# Editing a minibinder against a Micromonospora DUF6194 protein

The target was a DUF6194 domain-containing protein from Micromonospora, and the sequence used may be just one domain of it.

Target sequence: MPGFDETSQLDRPGVFRLNLDLGRAEFERLFRFPPKDFEEHRDEFDFARLDTVVPHPGYALYGFGSIVMPGPQMLPEIDRLLAIAHARAVDRHERASHQAADQQC

The binding site combined a strand, a helix and neighbouring loops. The binder, a 74-residue miniprotein, laid its first strand alongside the target's strand and its first helix against the target's helix.

Starting binder sequence: ENPLLELLLRNRLFVIETDEGIIVLSFERPLGDNRYRARGIVNGKRERVEITIEGDRVRIRSKNFDLRIRARRR

Predicted complex (target, then binder):
């Protein structure tokens, strides 16, 4: 993904970025602005900085955060954020299943 | 401790990005000797993935890809 990789400099040896599907509410709680306002705030963040939760430079509009090379001190917070992302995925699956069943009535 | 391993073992879905692309991992079980099995999605294809952890180095591989990343220990 050109552009995304350059913004966070993912071409550094062994470097990876972890995606965090926060959703609107958690995104706004963490960053103090809604996802739709990301471009007004883009310059407040260093997307190549390690071990720092920031908006996802490419998917912030959709409520995604990210962290490059998370370290041990961030583990509890990352674990909490990943649990939020997991709960959102489960909730989407359950709603999609119920809607499909209703539509076949 | 290897923070990437701890996150992987606790979470069912783990999405990482490198300059080689986006990889979605779902942990299944340990295999012994610092090896772990997971399911991966790379370029839309589901693959069985073996993860090997040695110090701060993490290797994620399958039949069709072989990725090396580093875990940040401090």
């Amino acid at each position: 993904m050109p552009g995304f990789d350059e913004t966070s400099q993912l071409d550094r040896p062994g470097v990876f970025r972890l995606n965090l599907d926060l959703g609107r509410a958690e995104f706004e709680r963490l960053f103090r602005f809604p996802p739709k306002d990301f471009e007004e705030h883009r310059d407040e963040f260093d997307f190549a900085r390690l071990d720092t939760v920031v908006p996802h430079p490419g998917y912030a509009l959709y409520g995604f955060g990210s962290i490059v090379m998370p370290g041990p001190q961030m583990l509890p917070e990352i674990d909490r954020l990943l649990a939020i992302a997991h709960a959102r995925a489960v909730d989407r699956h359950e709603r999609a299943s119920h809607q499909a069943a209703d539509q076949q009535c | 401790e290897n923070p990437l391993l701890e996150l992987l073992l606790r979470n069912r879905l783990f999405v990482i990005e490198t300059d080689e692309g986006i990889i979605v991992l779902s942990f299944e079980r340990p295999l012994g000797d610092n090896r772990y099995r997971a399911r991966g999605i790379v370029n839309g294809k589901r693959e069985r993935v073996e993860i090997t952890i040695e110090g701060d180095r993490v290797r994620i591989r399958s039949k069709n890809f072989d990725l090396r990343i580093r875990a940040r220990r401090r």

On the target, the strand carried Arg17, Leu18 and Asn19, preceded by a loop containing Gly14 and Phe16. The helix presented Leu75, Ile78, Asp79 and Leu82.

All structures and outcomes here were computed, and none was tested experimentally. Each variant was made from, and compared with, the best design up to that point, called the parent sequence.

## E17A

The E17A variant's predicted affinity sank far below that of the parent sequence. Glu17, on the binder's first strand, had paired its backbone with the target's Arg17, formed a salt bridge to that arginine and hydrogen-bonded to the target's His56. Alanine can keep backbone bonds but offers neither charge nor reach. The variant could not be placed reliably on the target, suggesting that the glutamate side chain anchored the complex.

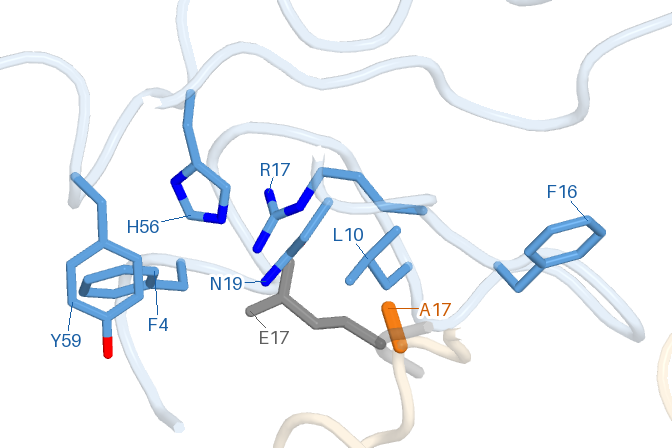
E17A overlaid on the parent's pose near target Arg17, Asn19 and His56, with the old side chain gray, the new one orange and target residues blue. In every panel, a dashed line is a polar contact in that particular model; some don't hold up in repeat predictions, and the text doesn't count them.

## E6F

The predicted verdict on E6F was neutral. Glu6, in the binder's first helix, had rested against the target's Leu75; phenylalanine kept that contact and also reached the target's Asp79. An aromatic ring has little to offer a carboxylate, which may explain why the extra contact brought no clear benefit. The edit was not kept.

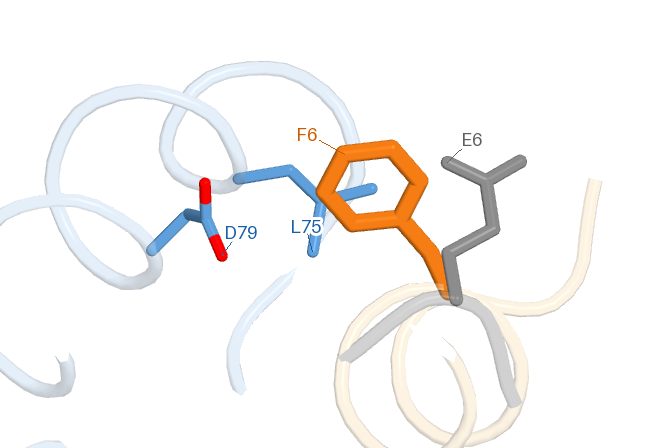
E6F beside target Leu75 and Asp79.

## I16M+E17W+R68F

With I16M+E17W+R68F, predicted binding suffered badly. In the binder, Ile16 had lain against the target's Phe16, while Arg68, on the sixth strand, only grazed the target's Gly14. No dependable binding arrangement emerged. Replacing the Glu17 carboxylate with a bulky, uncharged ring could account for that, leaving the other edits impossible to judge.

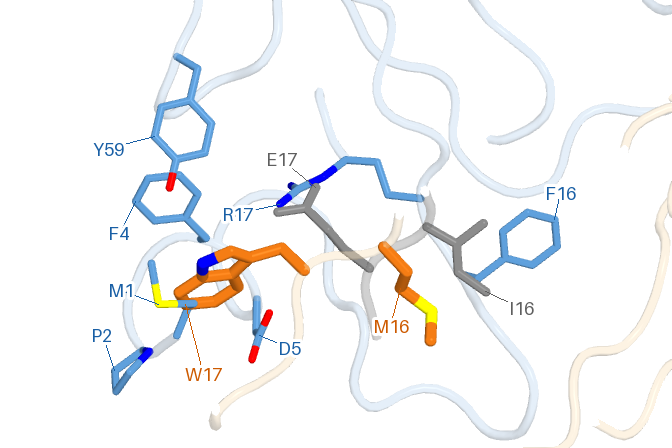
E17W and I16M overlaid on the parent's pose near target Phe4, Phe16 and Arg17.

## V15I+E17P+R68I

The modelled affinity of V15I+E17P+R68I fell far short of the parent's, and its position on the target was uncertain. The binder's Val15 had paired backbones with the target's Asn19, so positions 15 and 17 both joined the strands. Proline lacks the backbone NH used in strand pairing as well as glutamate's charge, making it a likelier culprit than either isoleucine.

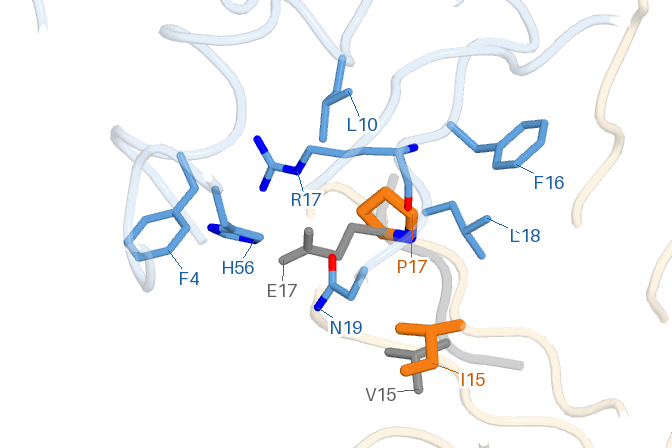
E17P and V15I overlaid on the parent's pose near target Arg17, Leu18 and Asn19.

## E17Y+D19L

For E17Y+D19L, the computed verdict was a heavy loss. The binder's Asp19, in the loop after the first strand, had touched the target's Leu10 and Asp11. Leucine might suit the former, but no trustworthy complex was available to show it. Tyrosine can hydrogen-bond, yet it could not be expected to replace the salt bridge made by the binder's Glu17.

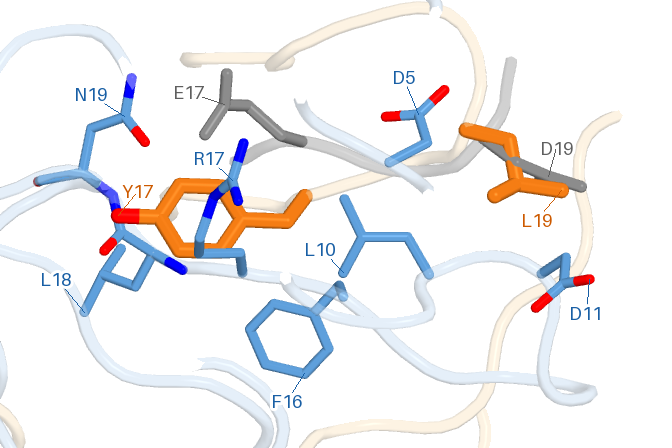
E17Y and D19L overlaid on the parent's pose near target Leu10, Asp11 and Arg17.

## L7I+R70M

Predicted binding weakened with L7I+R70M. Leu7, in the binder's helix, had reached the target's Leu75, Ile78 and Asp79; isoleucine touched only Leu75. Met70, on the sixth strand, retained the backbone bond to the target's Gly14 but now leaned on the target's Met69. The binder's Phe14 also lost the target's Leu82. Isoleucine branches closer to the backbone than leucine and may have fitted poorly between the helices, although neither edit was tested alone.

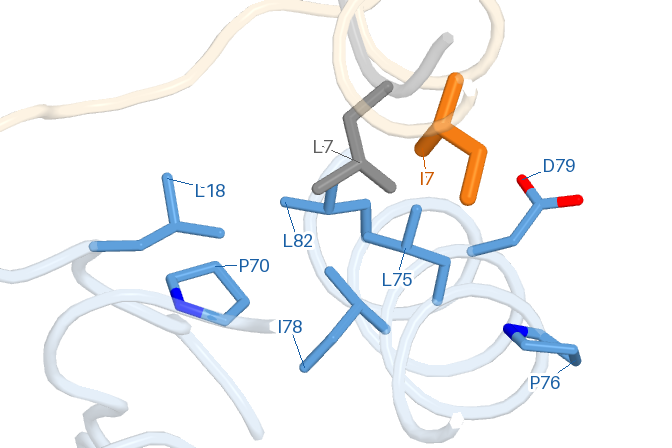
L7I facing target Leu75, Ile78, Asp79 and Leu82.

## P3L+N11H

The P3L+N11H variant's predicted affinity rose above the parent's. Both edits lay in the binder's first helix. Pro3 had touched the target's Gly71, Pro72 and Leu75, and leucine exchanged Pro72 for Pro70. Asn11 had simply rested on the target's Leu82, whereas histidine kept that contact and hydrogen-bonded to the target's Asp79.

A polar ring plausibly suits a spot where an acid adjoins a hydrophobic side chain, but the credit belonged to the pair. Although the binder's Leu7 lost some contacts, this variant became the parent sequence.

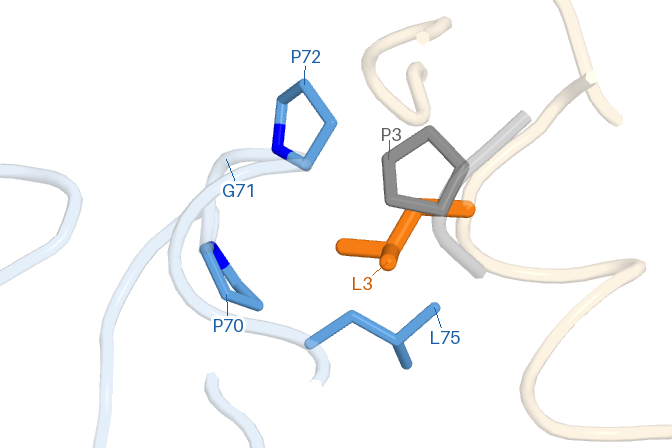
P3L beside target Pro70, Gly71, Pro72 and Leu75.

## V15E+R70I+R72A

The prediction for V15E+R70I+R72A was a loss. The binder's Glu15 added a hydrogen bond to the target's Asn19, and Ile70 kept the backbone bond to the target's Gly14. However, the binder's loop residue Arg72 had touched the target's Gly71 and Pro72 and formed a salt bridge with Asp51, while alanine made no lasting contact. That loss may have outweighed the new bond.

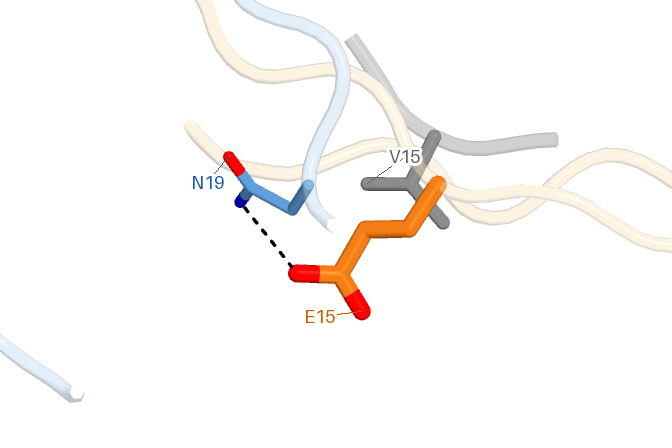
V15E next to target Asn19.

## L3F+E17P

Under L3F+E17P, modelled binding deteriorated sharply, with no reliable placement of the binder. Its Leu3 had sat against the target's Pro70, Gly71 and Leu75, but whether phenylalanine fitted there remained unknown. Proline again removed both the backbone NH and the carboxylate at binder position 17, probably explanation enough.

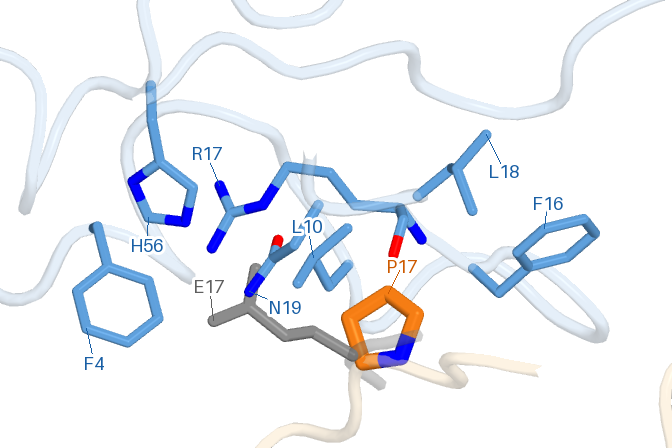
E17P overlaid on the parent's pose near target Arg17, Asn19 and His56.

## F14M+R73Y

The expected affinity of F14M+R73Y dropped below the parent's. Phe14, on the binder's first strand, had spanned the target's Leu18 and Leu82; methionine reached only Leu18. The binder's loop residue Arg73 had hardly met the target, whereas tyrosine lay along the target's Met69, Pro70 and Gly71 and hydrogen-bonded to the Pro70 backbone. Those peripheral gains perhaps mattered less than bridging the target's strand and helix.

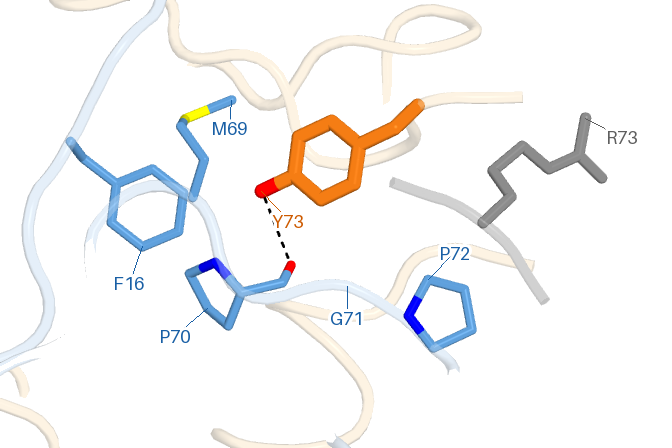
R73Y near target Met69, Pro70 and Gly71, with the parent binder overlaid on the variant's pose.

## V15S+T18R+I69S

The verdict computed for V15S+T18R+I69S was a large loss. On the binder's first strand, Ser15 added a hydrogen bond to the target's Asn19, and Arg18 touched the target's Phe16 as threonine had. On the sixth strand, Ile69 had covered the target's Gly14 and Phe16, but serine made no persistent contact, and neighbouring Arg70 lost its backbone bond to Gly14. Losing this hydrophobic support may have loosened the strand's hold.

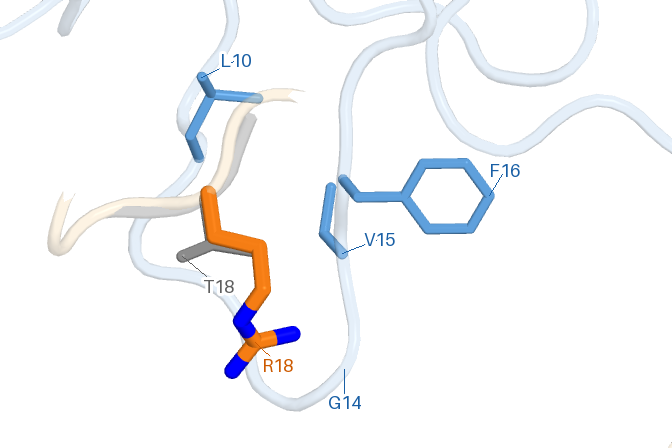
T18R near target Leu10, Gly14, Val15 and Phe16.

## I16F+E17Q

Predicted binding suffered greatly with I16F+E17Q. The binder's Ile16 had touched the target's Phe16 and Leu18, while phenylalanine kept only the former. The binder's Gln17 preserved strand pairing and hydrogen-bonded to the target's Asp5 and Arg17, but lost the salt bridge and the bonds to Asn19 and His56. Glutamine is nearly glutamate's shape, which pointed to charge, though I16F may have contributed.

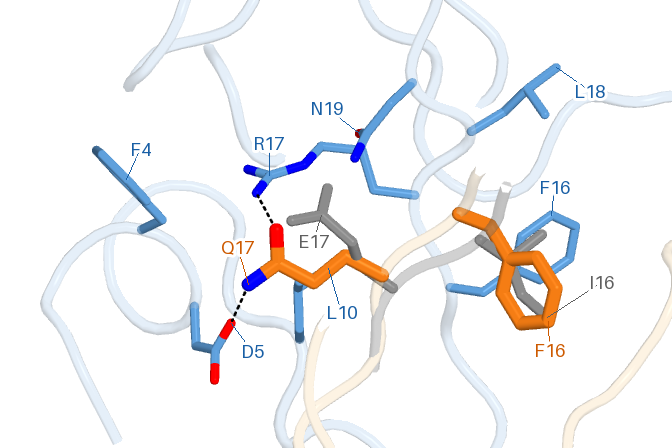
E17Q and I16F near target Asp5, Phe16, Arg17 and Leu18.

## D19E+R68D+R70I

The D19E+R68D+R70I variant's computed affinity slipped below the parent's. The binder's Glu19 kept the target's Asp11 but lost Leu10. Asp68 stayed at the fringe, and Ile70 retained the backbone bond to the target's Gly14 while adding contact with Met69. These modest shifts did not clearly explain the result. Together the edits made the binder more negative, which may be unhelpful near the target's acidic residues.

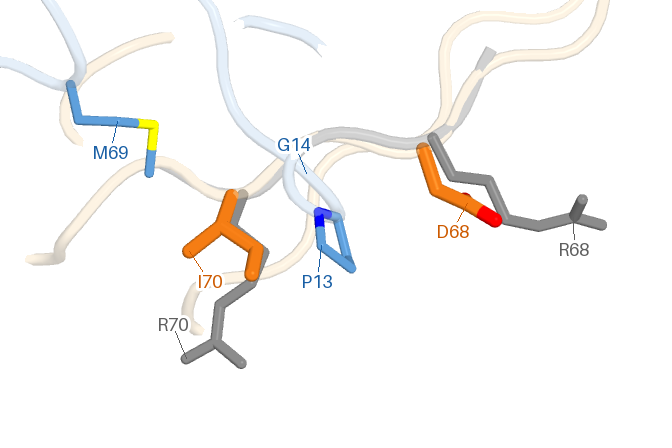
R70I and R68D near target Pro13, Gly14 and Met69.

## R10K+F14L+V15D

For R10K+F14L+V15D, the predicted verdict was a gain. In the binder's helix, Lys10 preserved arginine's salt bridge to the target's Asp79. On the strand, Leu14 still spanned the target's Leu18 and Leu82, and Asp15 added a hydrogen bond to the target's Asn19 without breaking the backbone pairing. The binder's Leu7 also gained the target's Leu75 and Leu82.

A smaller side chain at position 14 may have let the helix settle better. Glutamate and serine at position 15 had also bonded to Asn19, in variants that fared worse, so that bond was no guarantee. All three edits entered the parent sequence, with none individually credited.

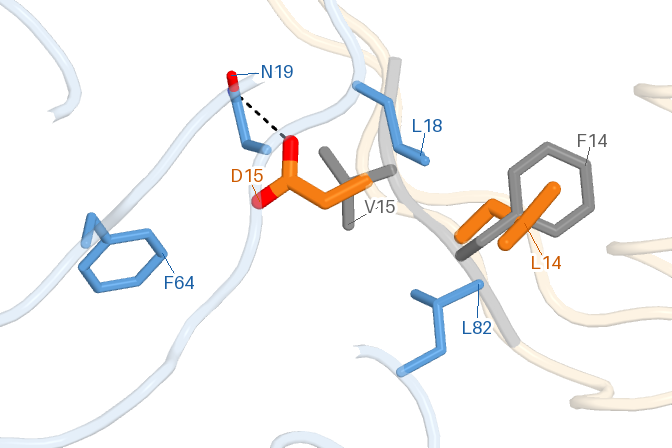
V15D and F14L near target Leu18, Asn19, Phe64 and Leu82.

## H11Y+I22K+R72M

With H11Y+I22K+R72M, binding was predicted to suffer severely. The binder's Tyr11 kept histidine's partners, the target's Asp79 and Leu82, and extended to Ala83 and His86. Lys22, on the second strand, hardly touched the target, much like isoleucine, and Met72 lost arginine's contact with the target's Gly71. The contacts did not readily explain so large a drop; lysine may have disturbed the binder's own fold, or tyrosine shifted its helix.

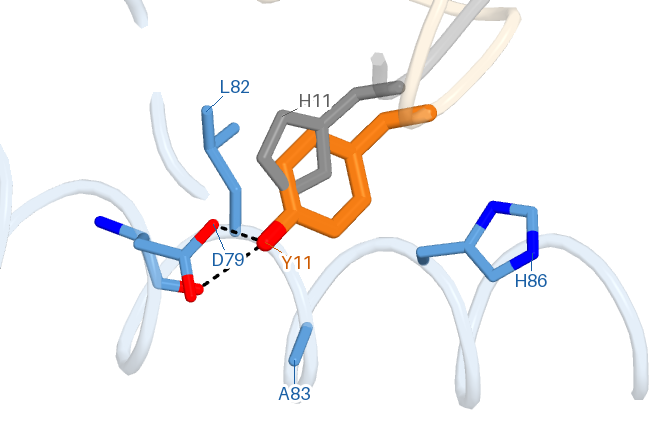
H11Y beside target Asp79, Leu82, Ala83 and His86.

## E17D

The E17D variant's predicted affinity fell far beneath the parent's. Aspartate retained both the backbone pairing and the salt bridge with the target's Arg17, but lost the hydrogen bonds to the target's Asn19 and His56. This single edit was especially informative: charge alone was insufficient. Glutamate's extra methylene apparently let its carboxylate serve the whole polar cluster.

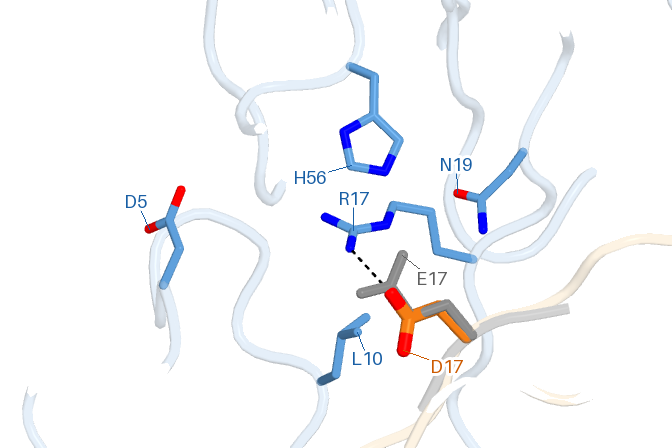
E17D near target Arg17, Asn19 and His56.

## K10N+T18N

The modelled verdict on K10N+T18N was a steep loss. In the binder's helix, Asn10 gave up lysine's salt bridge to the target's Asp79 and found no stable partner. On the strand, Asn18 lost threonine's contact with the target's Phe16. Asparagine offers neither lysine's charge nor threonine's methyl group, so either edit could have been costly.

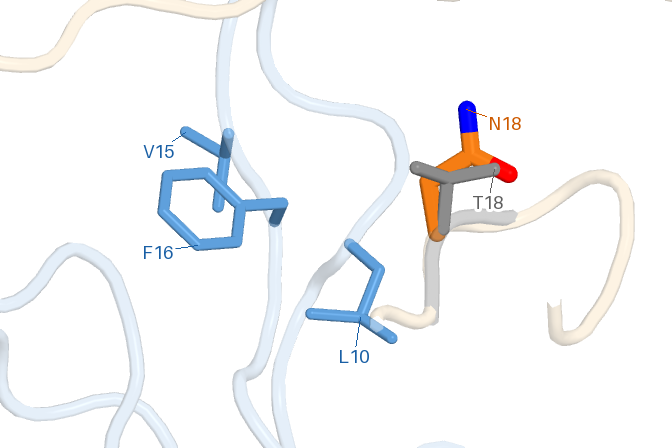
T18N near target Leu10, Val15 and Phe16.

## E17Q+R72V

Computed binding declined markedly with E17Q+R72V. The binder's Gln17 kept its backbone pairing with the target's Arg17 but lost the salt bridge and the hydrogen bonds to Asn19 and His56. The binder's Val72 only brushed the target loop around Gly71, where arginine had rested. Given the other substitutions at position 17, glutamine was the likelier main cause.

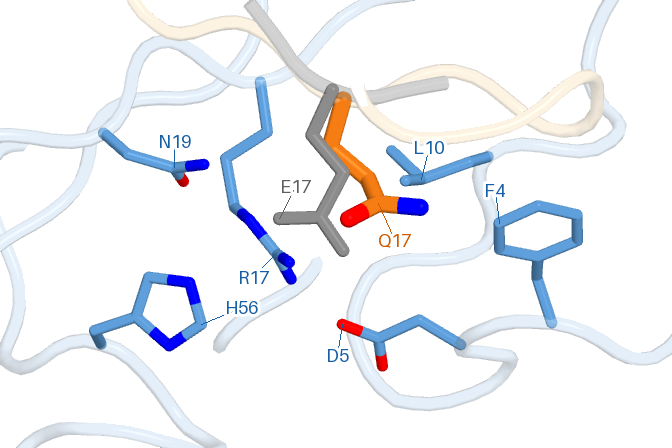
E17Q near target Arg17, Asn19 and His56.

## L4F

The predicted affinity of L4F climbed above the parent's. Leu4, early in the binder's helix, had lain against the target's Phe16, and phenylalanine kept the same partner. Small contacts shifted elsewhere, including the binder's Leu3 leaving the target's Leu75. The gain belonged to this lone edit, plausibly because a broader aromatic surface covered Phe16 better. It was kept.

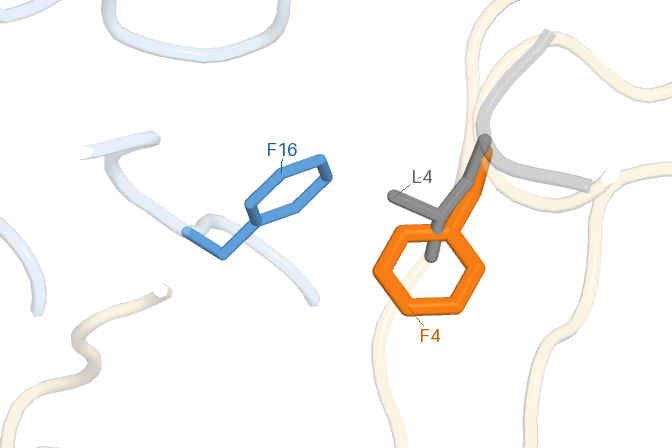
L4F against target Phe16.

## The overall best design

The best design carried P3L+L4F+R10K+N11H+F14L+V15D. It was predicted to bind far better than the starting design, and its interface was modelled with confidence.

Final binder sequence: ENLFLELLLKHRLLDIETDEGIIVLSFERPLGDNRYRARGIVNGKRERVEITIEGDRVRIRSKNFDLRIRARRR

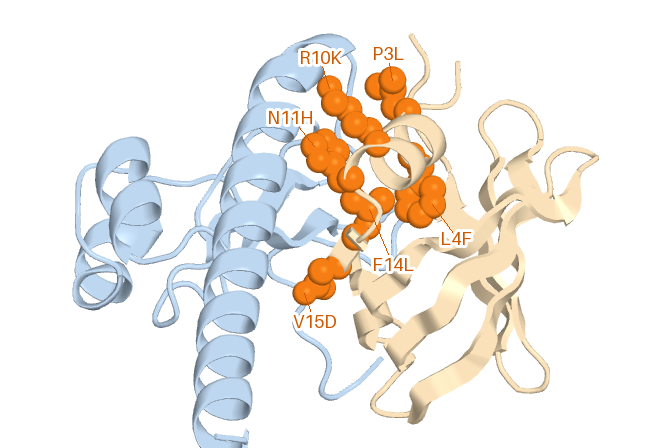
The final complex, with the target pale blue, the binder pale orange and side chains differing from the start as orange spheres.

## What this target wants from a binder

Above all, the predictions favored glutamate at binder position 17, on a strand paired with the target's Arg17 and Asn19. Its charge and length both appeared necessary to engage Arg17, Asn19 and His56. Every replacement tried, even aspartate, came with a large predicted loss.

They also favored surrounding the target's Phe16 with the binder's Phe4, Ile16, Thr18 and Ile69, while binder position 70 held a backbone bond to the target's Gly14. Along the target's helix, the preferred arrangement had leucine at binder position 7, another at 14 bridging Leu18 and Leu82, and a positive residue at 10 with histidine at 11 facing Asp79. Leu3 and Asp15 belonged to favorable combinations, though their separate worth was unresolved.

The predictions argued against proline in the paired strand and against small polar replacements around the target's Phe16. They also leaned toward keeping the binder's Arg70 and Arg72, although these were only changed alongside other residues. Extra contacts at the edge of the site were no reason to give up those at its centre.